The target, a cyanophycinase from the Microgenomates group (possibly one domain of it): MNADIIIGESSGAMIVGEFRPTYQNNKTIVTKGLGILKDTIIEAHYTQRDNHQALRDEMKMSGVEYGIGIDNNTGIIIDTKTYPKKYDVVGSGLVELIKKS

The starting binder, a nanobody: QVQLQESGGGLVQAGGSLRLSCAASGHTDSILQYGWFRQAPGKEREFVGAITVRAGITSYADSVKDRFTISRDNAKNTVYLEMNNLKPEDTAVYYCAAAALITRSPDREEYYNYWGQGTQVTVSS

Computed backbone of the complex, before any changes:
Amino acid sequence: MNADIIIGESSGAMIVGEFRPTYQNNKTIVTKGLGILKDTIIEAHYTQRDNHQALRDEMKMSGVEYGIGIDNNTGIIIDTKTYPKKYDVVGSGLVELIKKS
Amino acid sequence: QVQLQESGGGLVQAGGSLRLSCAASGHTDSILQYGWFRQAPGKEREFVGAITVRAGITSYADSVKDRFTISRDNAKNTVYLEMNNLKPEDTAVYYCAAAALITRSPDREEYYNYWGQGTQVTVSS
């Protein structure tokens, strides 16, 4: 795939990363995503469910360099050639990009 | 389509050491986490420890903590269980398991899709 522009919105964006969180029996598990964004895991409902620590835990579990938290009703527009340096946010909420410390 | 083969089991005296190996073959790129389990005669199978493939995060059952170490050789698709200061109660069949996921509850057998046939470890007094 030669996709230069990727649009992901809320929980629908989570599959775009190399890994994705899923939830089973009230517990987070991490599985493979589509791998369109390398070295990345994406968490939704970021502010609404206070998923700030969850995203950091998921990054640690998976070993990725980057995490993206996306609020409800919010999307991210990414050019794969400039990611992670540049991205655009659309919608009503926030997107936070976190690099592994 | 993943096969796991344990090796390195045997008879060892109390206080001794043993290293088990688990060689993975087949679709090994799908494996995200390995676990070690053991089953003593007449007992339920119990969790020993686990390691995540990419991040190398280890966890251990309390009964083996500080005595057992799990490591992985990325190049050989092999996971090791180094067992030190062995006790008679460590006597069991040891199983390697693999999962296509990462969980914070690595002690739950239902998360593991693939299992080896086991290798016997016997610790004598």
């Amino acid at each position: 795939m030669n996709a230069d522009i990727i649009i992901g919105e809320s929980s629908g964006a989570m599959i775009v990363g190399e890994f994705r969180p899923t939830y089973q029996n009230n517990k987070t598990i991490v599985t493979k995503g589509l791998g369109i964004l390398k070295d990345t895991i994406i968490e939704a409902h970021y502010t609404q469910r206070d998923n700030h620590q969850a995203l950091r835990d998921e990054m640690k579990m998976s070993g990725v360099e980057y995490g993206i938290g996306i609020d409800n009703n919010t999307g991210i527009i990414i050019d794969t050639k400039t990611y992670p340096k540049k991205y655009d946010v659309v919608g009503s909420g926030l997107v936070e990009l976190i690099k592994k410390s | 389509q993943v096969q796991l083969q344990e090796s390195g089991g045997g008879l060892v005296q109390a206080g001794g050491s043993l290293r088990l190996s688990c060689a993975a073959s087949g679709h090994t790129d799908s494996i995200l986490q390995y676990g070690w389990f053991r089953q003593a005669p007449g007992k339920e199978r119990e969790f020993v420890g686990a390691i995540t493939v990419r991040a190398g995060i280890t966890s251990y059952a309390d009964s083996v903590k500080d005595r057992f170490t799990i490591s992985r050789d990325n190049a050989k698709n092999t996971v090791y269980l180094e067992m030190n200061n062995l006790k008679p109660e460590d006597t069991a069949v040891y199983y390697c398991a693999a999962a296509a996921l990462i969980t914070r509850s690595p002690d739950r057998e239902e998360y593991y899709n693939y299992w080896g046939q086991g290798t016997q470890v016997t610790v004598s007094s």

The site on the target takes in strand residues Phe19, Gln24, Lys27 and Ile29 to Lys32, helix residues Asp57 and Lys60 to Ser62, and loop residues Glu18, Asn25, Asp39, Gly63 and Val64. The nanobody meets it with its three binding loops, CDR1, CDR2 and CDR3. Numbering runs sequentially along each chain and follows no antibody scheme.

All structures and binding effects here are computed, and none is measured. Each round mutates the template, the best binder so far, and is judged against it. Only a variant that beats the template replaces it.

## Round 1: positions 55 and 111

What happens to affinity when A55V + Y111L is introduced into the binder? Predicted affinity falls. In the template, Ala55 of CDR2 only grazes the target's Lys60, Met61 and Gly63, while Tyr111 of CDR3 rests against its Ile29. The variant cannot be placed reliably on the target, so its contacts are unknown. Added bulk at 55, the missing ring at 111, or both could be responsible.

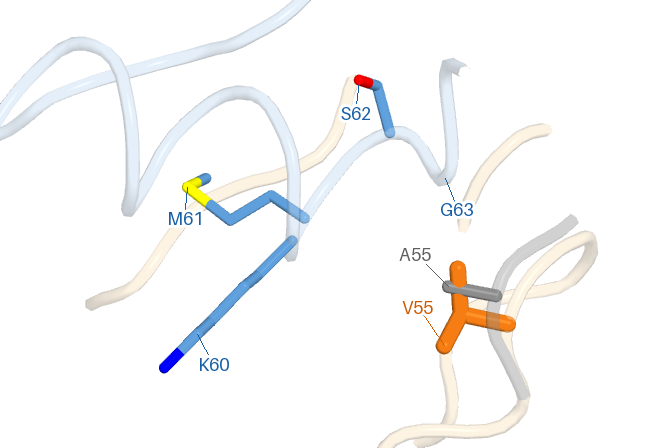
A55V beside the target's Lys60, Met61 and Gly63, with the old side chain gray, the new one orange and target residues blue. Dashes in these pictures mark polar contacts in a single prediction; some don't hold up in repeat predictions, and the text doesn't count them.

## Round 2: position 54

Can I order R54M without worrying about losing binding? No, binding is predicted to drop sharply. Arg54 in CDR2 forms salt bridges with the target's Glu18 and Asp39 and lies against Ser62 and Gly63. Methionine is long and flexible but uncharged, so it cannot pair with those acids. That probably explains why no dependable binding mode emerges.

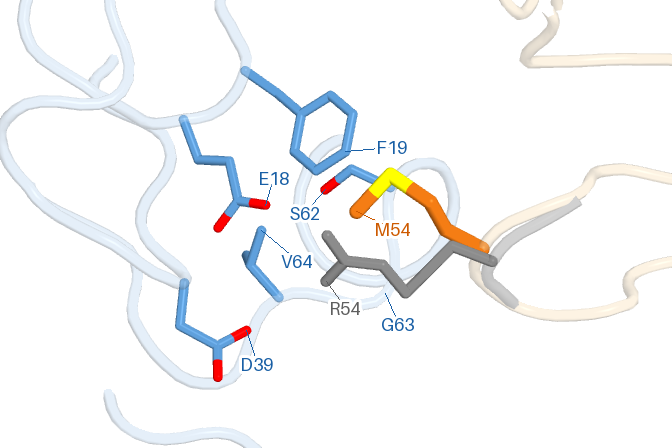
R54M, laid onto the template's pose, near the target's Glu18 and Asp39.

## Round 3: position 111

Is Y111F likely to hurt the interaction? Yes, the prediction is that it hurts badly. Phenylalanine keeps the ring that meets the target's Ile29 and gives up only the hydroxyl, yet the modelled complex becomes uncertain. Tyr111 shows no hydrogen bond to the target, so its contacts do not explain a loss this large.

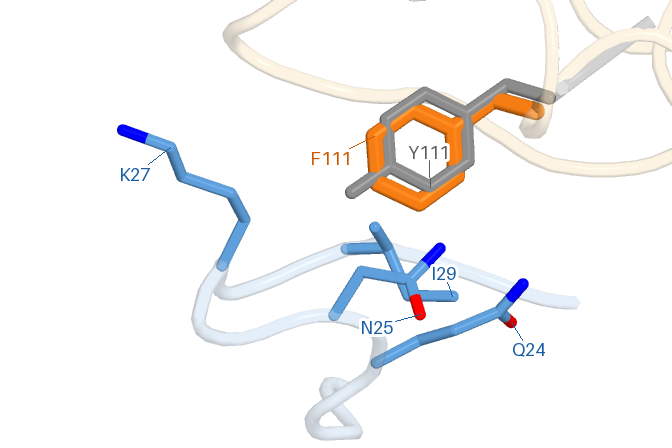
Y111F with the target's Gln24, Asn25, Lys27 and Ile29.

## Round 4: position 32

Does L32Y make the binder less effective? Yes, far less effective in the model. Leu32 in CDR1 nestles against the target's Phe19, Thr31 and Lys32. Tyrosine is longer, flatter and polar at its tip, and may not fit a space that suits leucine, though there is no trustworthy structure to check.

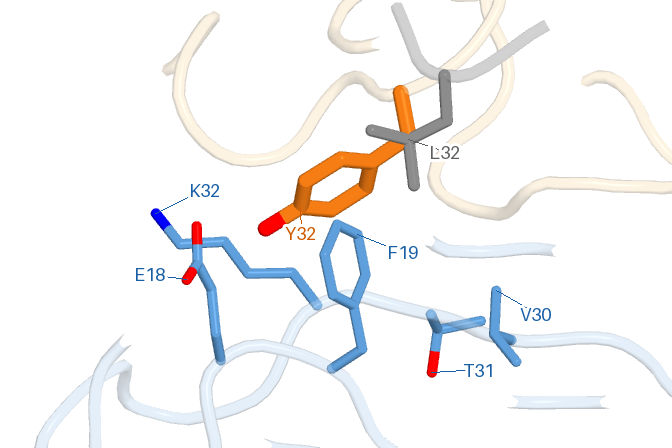
L32Y among the target's Phe19, Thr31 and Lys32.

## Round 5: positions 100 and 111

Would A100N + Y111L strengthen the binder's grip? No, the predicted grip weakens greatly. Ala100 in CDR3 just brushes the target's Thr31, and asparagine puts a larger, polar group there. Leucine again removes the ring that meets the target's Ile29. With the variant's placement unresolved, the loss cannot be divided between them.

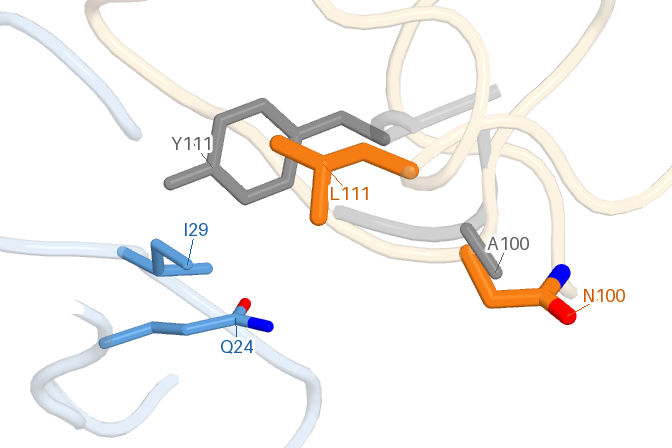
A100N + Y111L, with the target's Gln24 and Ile29.

## Round 6: position 30

How does affinity respond to S30Y? Computed affinity falls steeply. Ser30 in CDR1 has no consistent contact with the target, so contacts offer no explanation, and the variant has no convincing fit. A bulky ring might disturb the loop, where the neighboring Asp29 makes a backbone hydrogen bond to the target's Lys32.

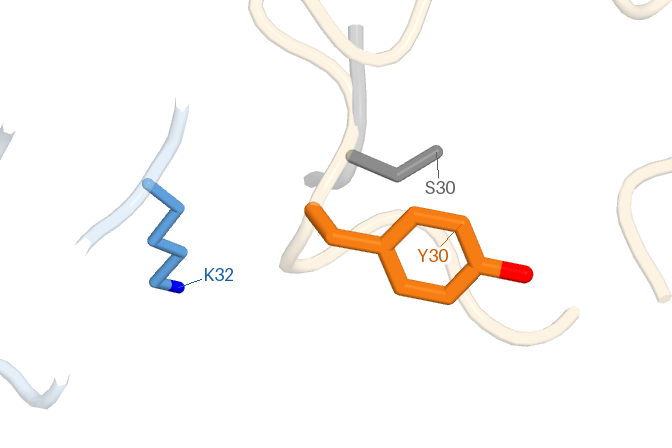
S30Y near the target's Lys32.

## Round 7: position 101

Can I order L101N and count on keeping binding? No, binding is expected to drop. Leu101 in CDR3 makes a hydrophobic contact with the target's Ile29. Asparagine is similar in size, but its amide prefers water or hydrogen-bond partners, so it is plausibly a poor replacement. The model cannot settle where this variant sits.

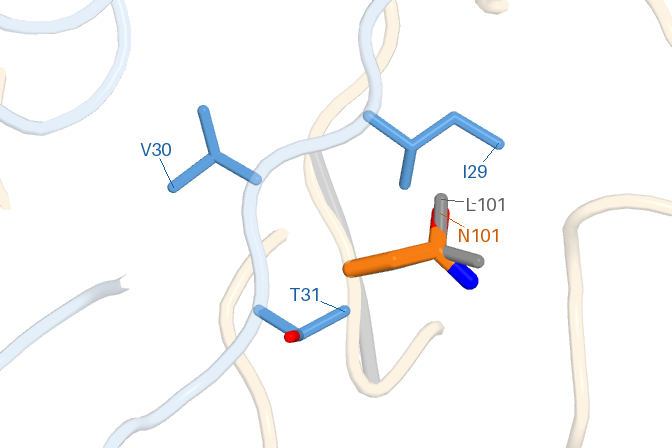
L101N beside the target's Ile29, Val30 and Thr31.

## Round 8: position 54

Could you tell me whether R54L harms the interaction? Yes, it is predicted to do serious harm, and no clear binding mode survives. Leucine, like methionine, offers a neutral, greasy side chain where the target presents Glu18 and Asp39. Covering carboxylates without giving them a partner is costly, which again suggests that the charge matters.

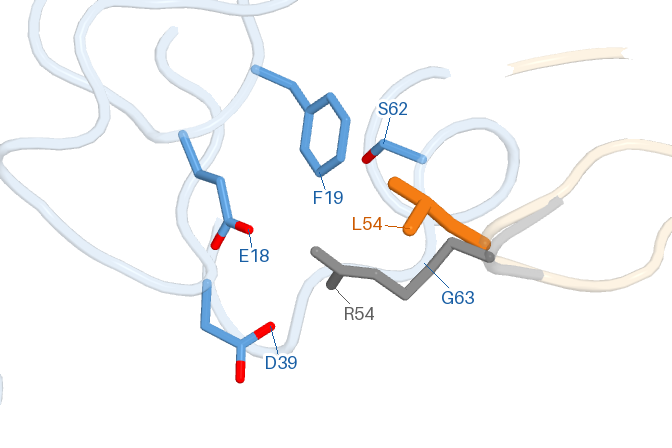
R54L, overlaid on the template's pose, with the target's Glu18, Phe19 and Asp39.

## Round 9: positions 101 and 111

Does L101M + Y111G render the binder less effective? Yes, much less so by prediction. Both CDR3 residues lean on the target's Ile29 in the template. Methionine changes the shape of one, while glycine removes the other side chain and loosens the backbone. Either could undermine that patch, and the modelled complex is too uncertain to say more.

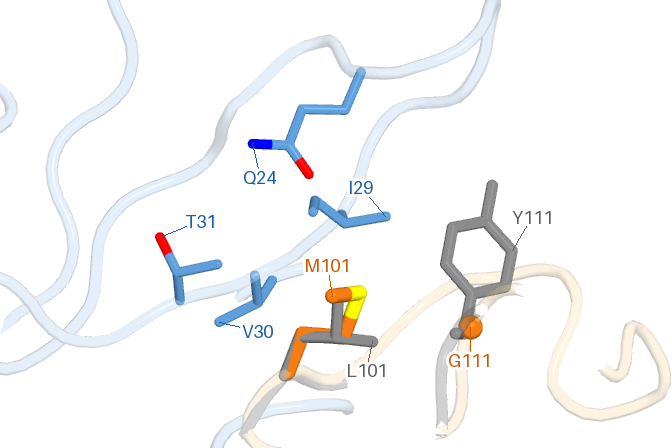
L101M + Y111G around the target's Gln24, Ile29 and Thr31.

## Round 10: positions 54 and 105

Would R54I + S105R tighten the grip? No, the computed grip is far weaker, with no reliable arrangement of the two proteins. Isoleucine cannot form Arg54's salt bridges. In CDR3, Ser105 hydrogen-bonds to the target's Lys27, and arginine there would bring like charges together. Both changes look electrostatically unfavorable, but their effects are not separated.

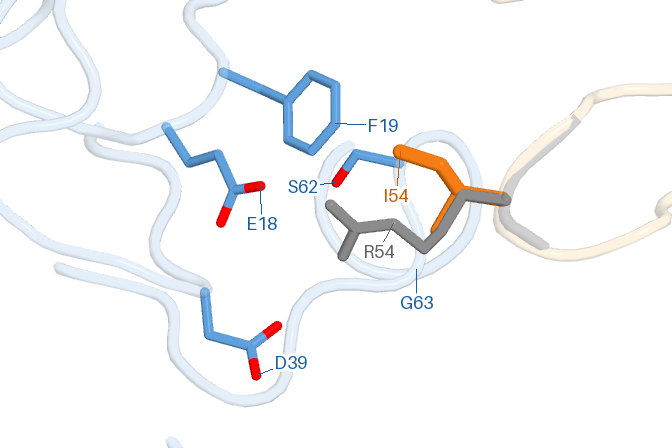
R54I, placed on the template's pose, near the target's Glu18 and Asp39.

## Round 11: position 54

What does R54K do to affinity? Predicted affinity rises. Lysine keeps the salt bridges to the target's Glu18 and Asp39 and the contact with Gly63, while trading contact with Ser62 for Phe19. Unlike the neutral replacements, it preserves the positive charge, and its slimmer tip may fit here more easily than arginine's broad one. R54K enters the template.

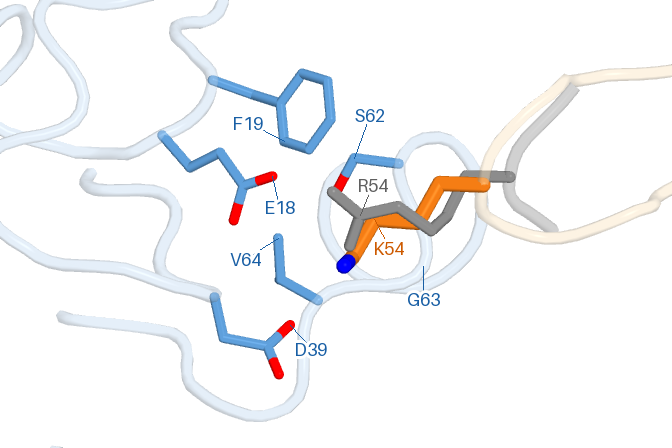
R54K with the target's Glu18, Phe19, Asp39 and Gly63.

## Round 12: positions 52 and 110

Is T52R + E110S safe to order without losing binding? No, a large drop is predicted. Thr52 in CDR2 only skims the target's Met61, and Glu110 in CDR3 has no lasting target contact. Arginine may be unwelcome beside hydrophobic Met61 and positive Lys60, or Glu110 may help shape its own loop. The variant yields no credible complex to decide between these.

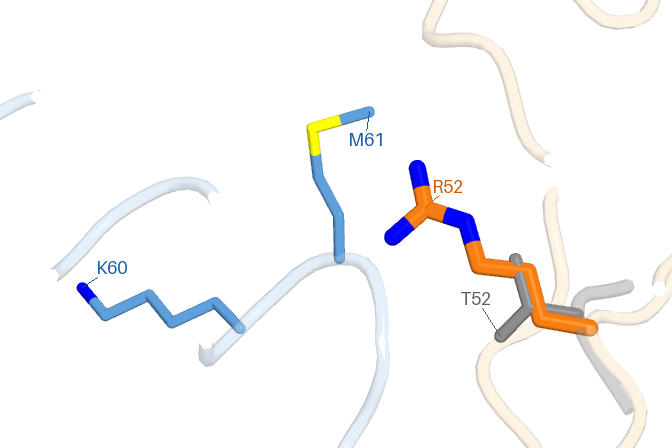
T52R near the target's Lys60 and Met61.

## Round 13: position 52

Is T52M likely to hurt the interaction? No, it is predicted to help. Where threonine hardly reaches the target's Met61, methionine settles against it, and the binder's Lys54 also gains contact with the target's Ser62. A longer, flexible, nonpolar side chain seems to fill a gap beside this helix. The template now carries T52M + R54K.

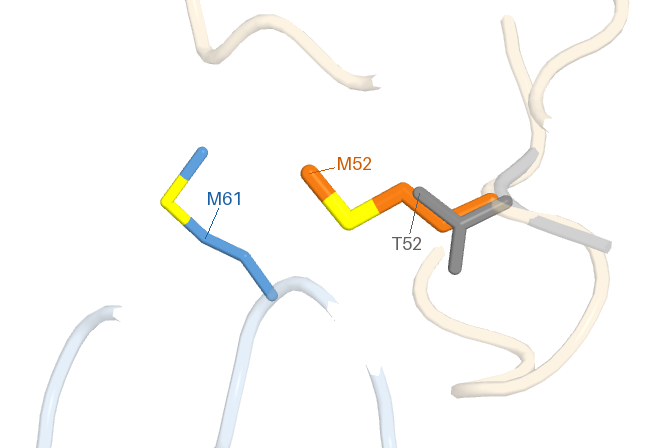
T52M beside the target's Met61.

## Round 14: position 101

Does L101V leave the binder less effective? Yes, far less effective in the prediction. Valine still meets the target's Ile29 and even adds Thr31, so the contacts do not account for the loss. It is shorter than leucine and branches next to the backbone. Since asparagine also fares poorly, this position may need leucine's shape as well as its hydrophobicity.

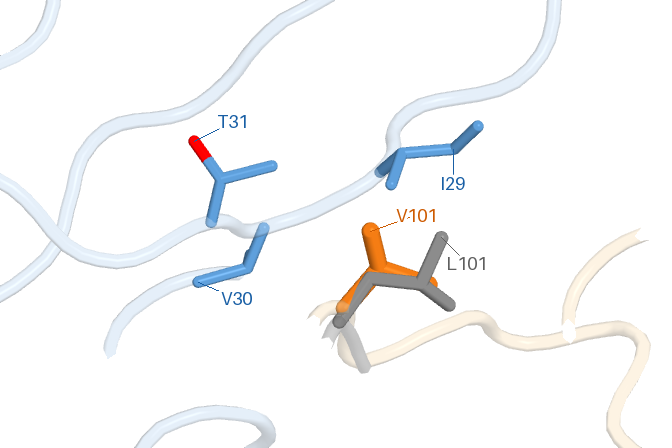
L101V with the target's Ile29, Val30 and Thr31.

## Round 15: positions 100 and 105

Would A100N + S105E strengthen the hold on the target? Yes, modelled binding strengthens. Asn100, like alanine, only brushes the target's Thr31. Ser105 has by now just a faint contact with the target's Lys27, whereas Glu105 lies against it, and the binder's Tyr111 gains contact with the target's Gln24.

An acid beside a lysine makes chemical sense, although no salt bridge appears. Neither mutation is tested alone, so the credit stays with the pair, and both join the template.

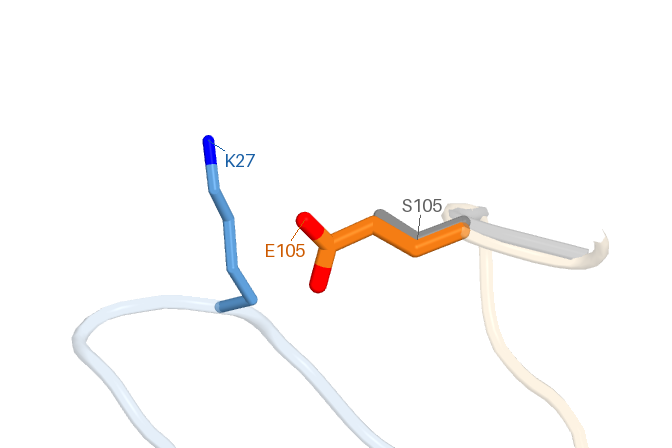
S105E next to the target's Lys27.

## Round 16: position 111

What happens to affinity with Y111L alone? Predicted affinity falls. Tyr111 now spans the target's Gln24 and Ile29, but leucine loses Ile29 and scarcely reaches Gln24. Lost reach is a likely cause, though it cannot be the whole story at this position, since phenylalanine also does badly. The full tyrosine side chain appears to matter.

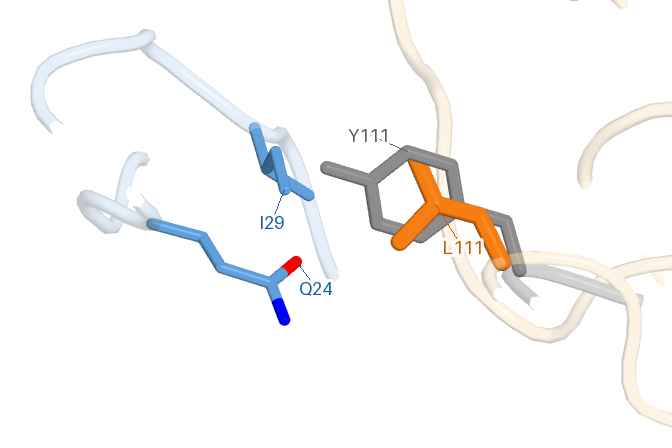
Y111L with the target's Gln24 and Ile29.

## Round 17: positions 29 and 102

Can I order D29E + I102A without risking binding? No, binding is expected to drop heavily. In CDR1, Glu29 loses Asp29's backbone hydrogen bond to the target's Lys32 and keeps only a glancing contact. In CDR3, Ala102 retains the backbone-to-backbone hydrogen bond with the target's Val30 but gives up isoleucine's packing against Val30, Met61 and Ser62.

The binder's Lys54 also loses its salt bridge to the target's Asp39 and its contacts with Gly63 and Val64. The disruption thus spreads beyond the mutated residues, and either mutation could be its source.

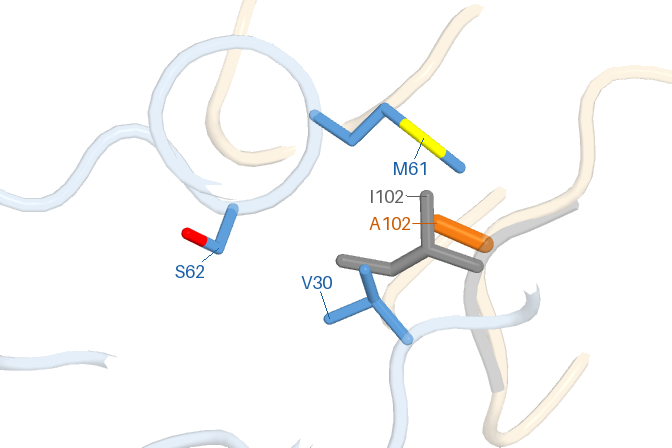
I102A beside the target's Val30, Met61 and Ser62.

## Round 18: positions 52 and 54

Could M52T + K54I hurt the interaction? Yes, severely, according to the prediction, and the binder's placement becomes doubtful. Going back to threonine shortens the side chain that meets the target's Met61. Isoleucine replaces a lysine that pairs with the target's Asp39 and touches Phe19, Ser62, Gly63 and Val64. Earlier rounds suggest that both changes contribute, and neither is kept.

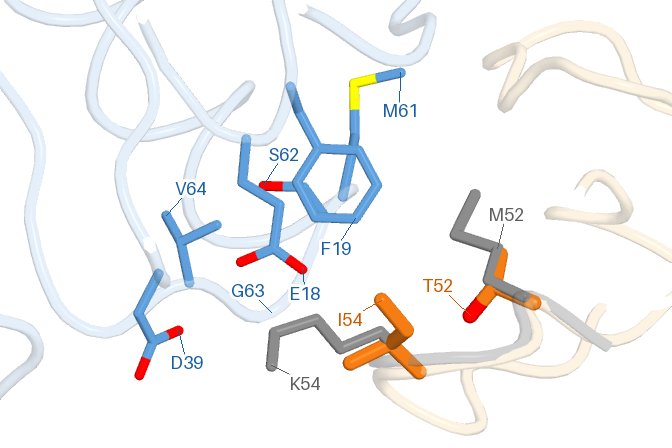
M52T + K54I with the target's Phe19, Asp39, Met61 and Ser62.

## What the target wants

The best design is the template from round 15, carrying T52M + R54K + A100N + S105E. Its interface is modelled with confidence, and its predicted binding is far better than that of the starting nanobody.

Its sequence: QVQLQESGGGLVQAGGSLRLSCAASGHTDSILQYGWFRQAPGKEREFVGAIMVKAGITSYADSVKDRFTISRDNAKNTVYLEMNNLKPEDTAVYYCAAANLITREPDREEYYNYWGQGTQVTVSS

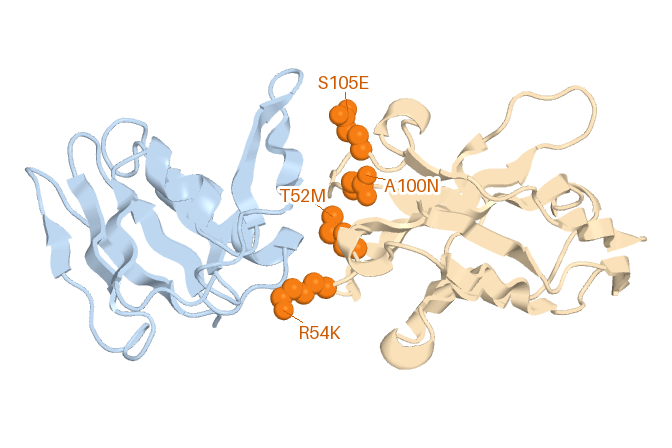
The whole final complex, with the target pale blue, the binder pale orange and side chains that differ from the start as orange spheres.

In CDR2, the predictions favor a positive charge at 54 facing the target's Asp39 and Glu18, with lysine ahead of arginine, though only the Asp39 salt bridge persists in the final model. They also favor methionine at 52 against the target's Met61. The binder's Ile57, never mutated, rests against the target's Lys60.

In CDR3, they favor Leu101 and Tyr111 against the target's Ile29, with the tyrosine also reaching Gln24. Glu105, beside the target's Lys27, is supported only together with Asn100. Ile102 ties the loop to the target's Val30 through its backbone and covers Met61, while the untested Arg104 forms a salt bridge with the target's Asp57. In CDR1, Leu32 fits against the target's Phe19 and Thr31, and Asp29 hydrogen-bonds to its Lys32.

The predictions argue against neutral hydrophobic residues at binder position 54, tyrosine at 30 or 32, and changing Asp29 and Ile102 together. They also warn against trusting a swap because it looks conservative: valine at 101 and phenylalanine at 111 both bring large predicted losses.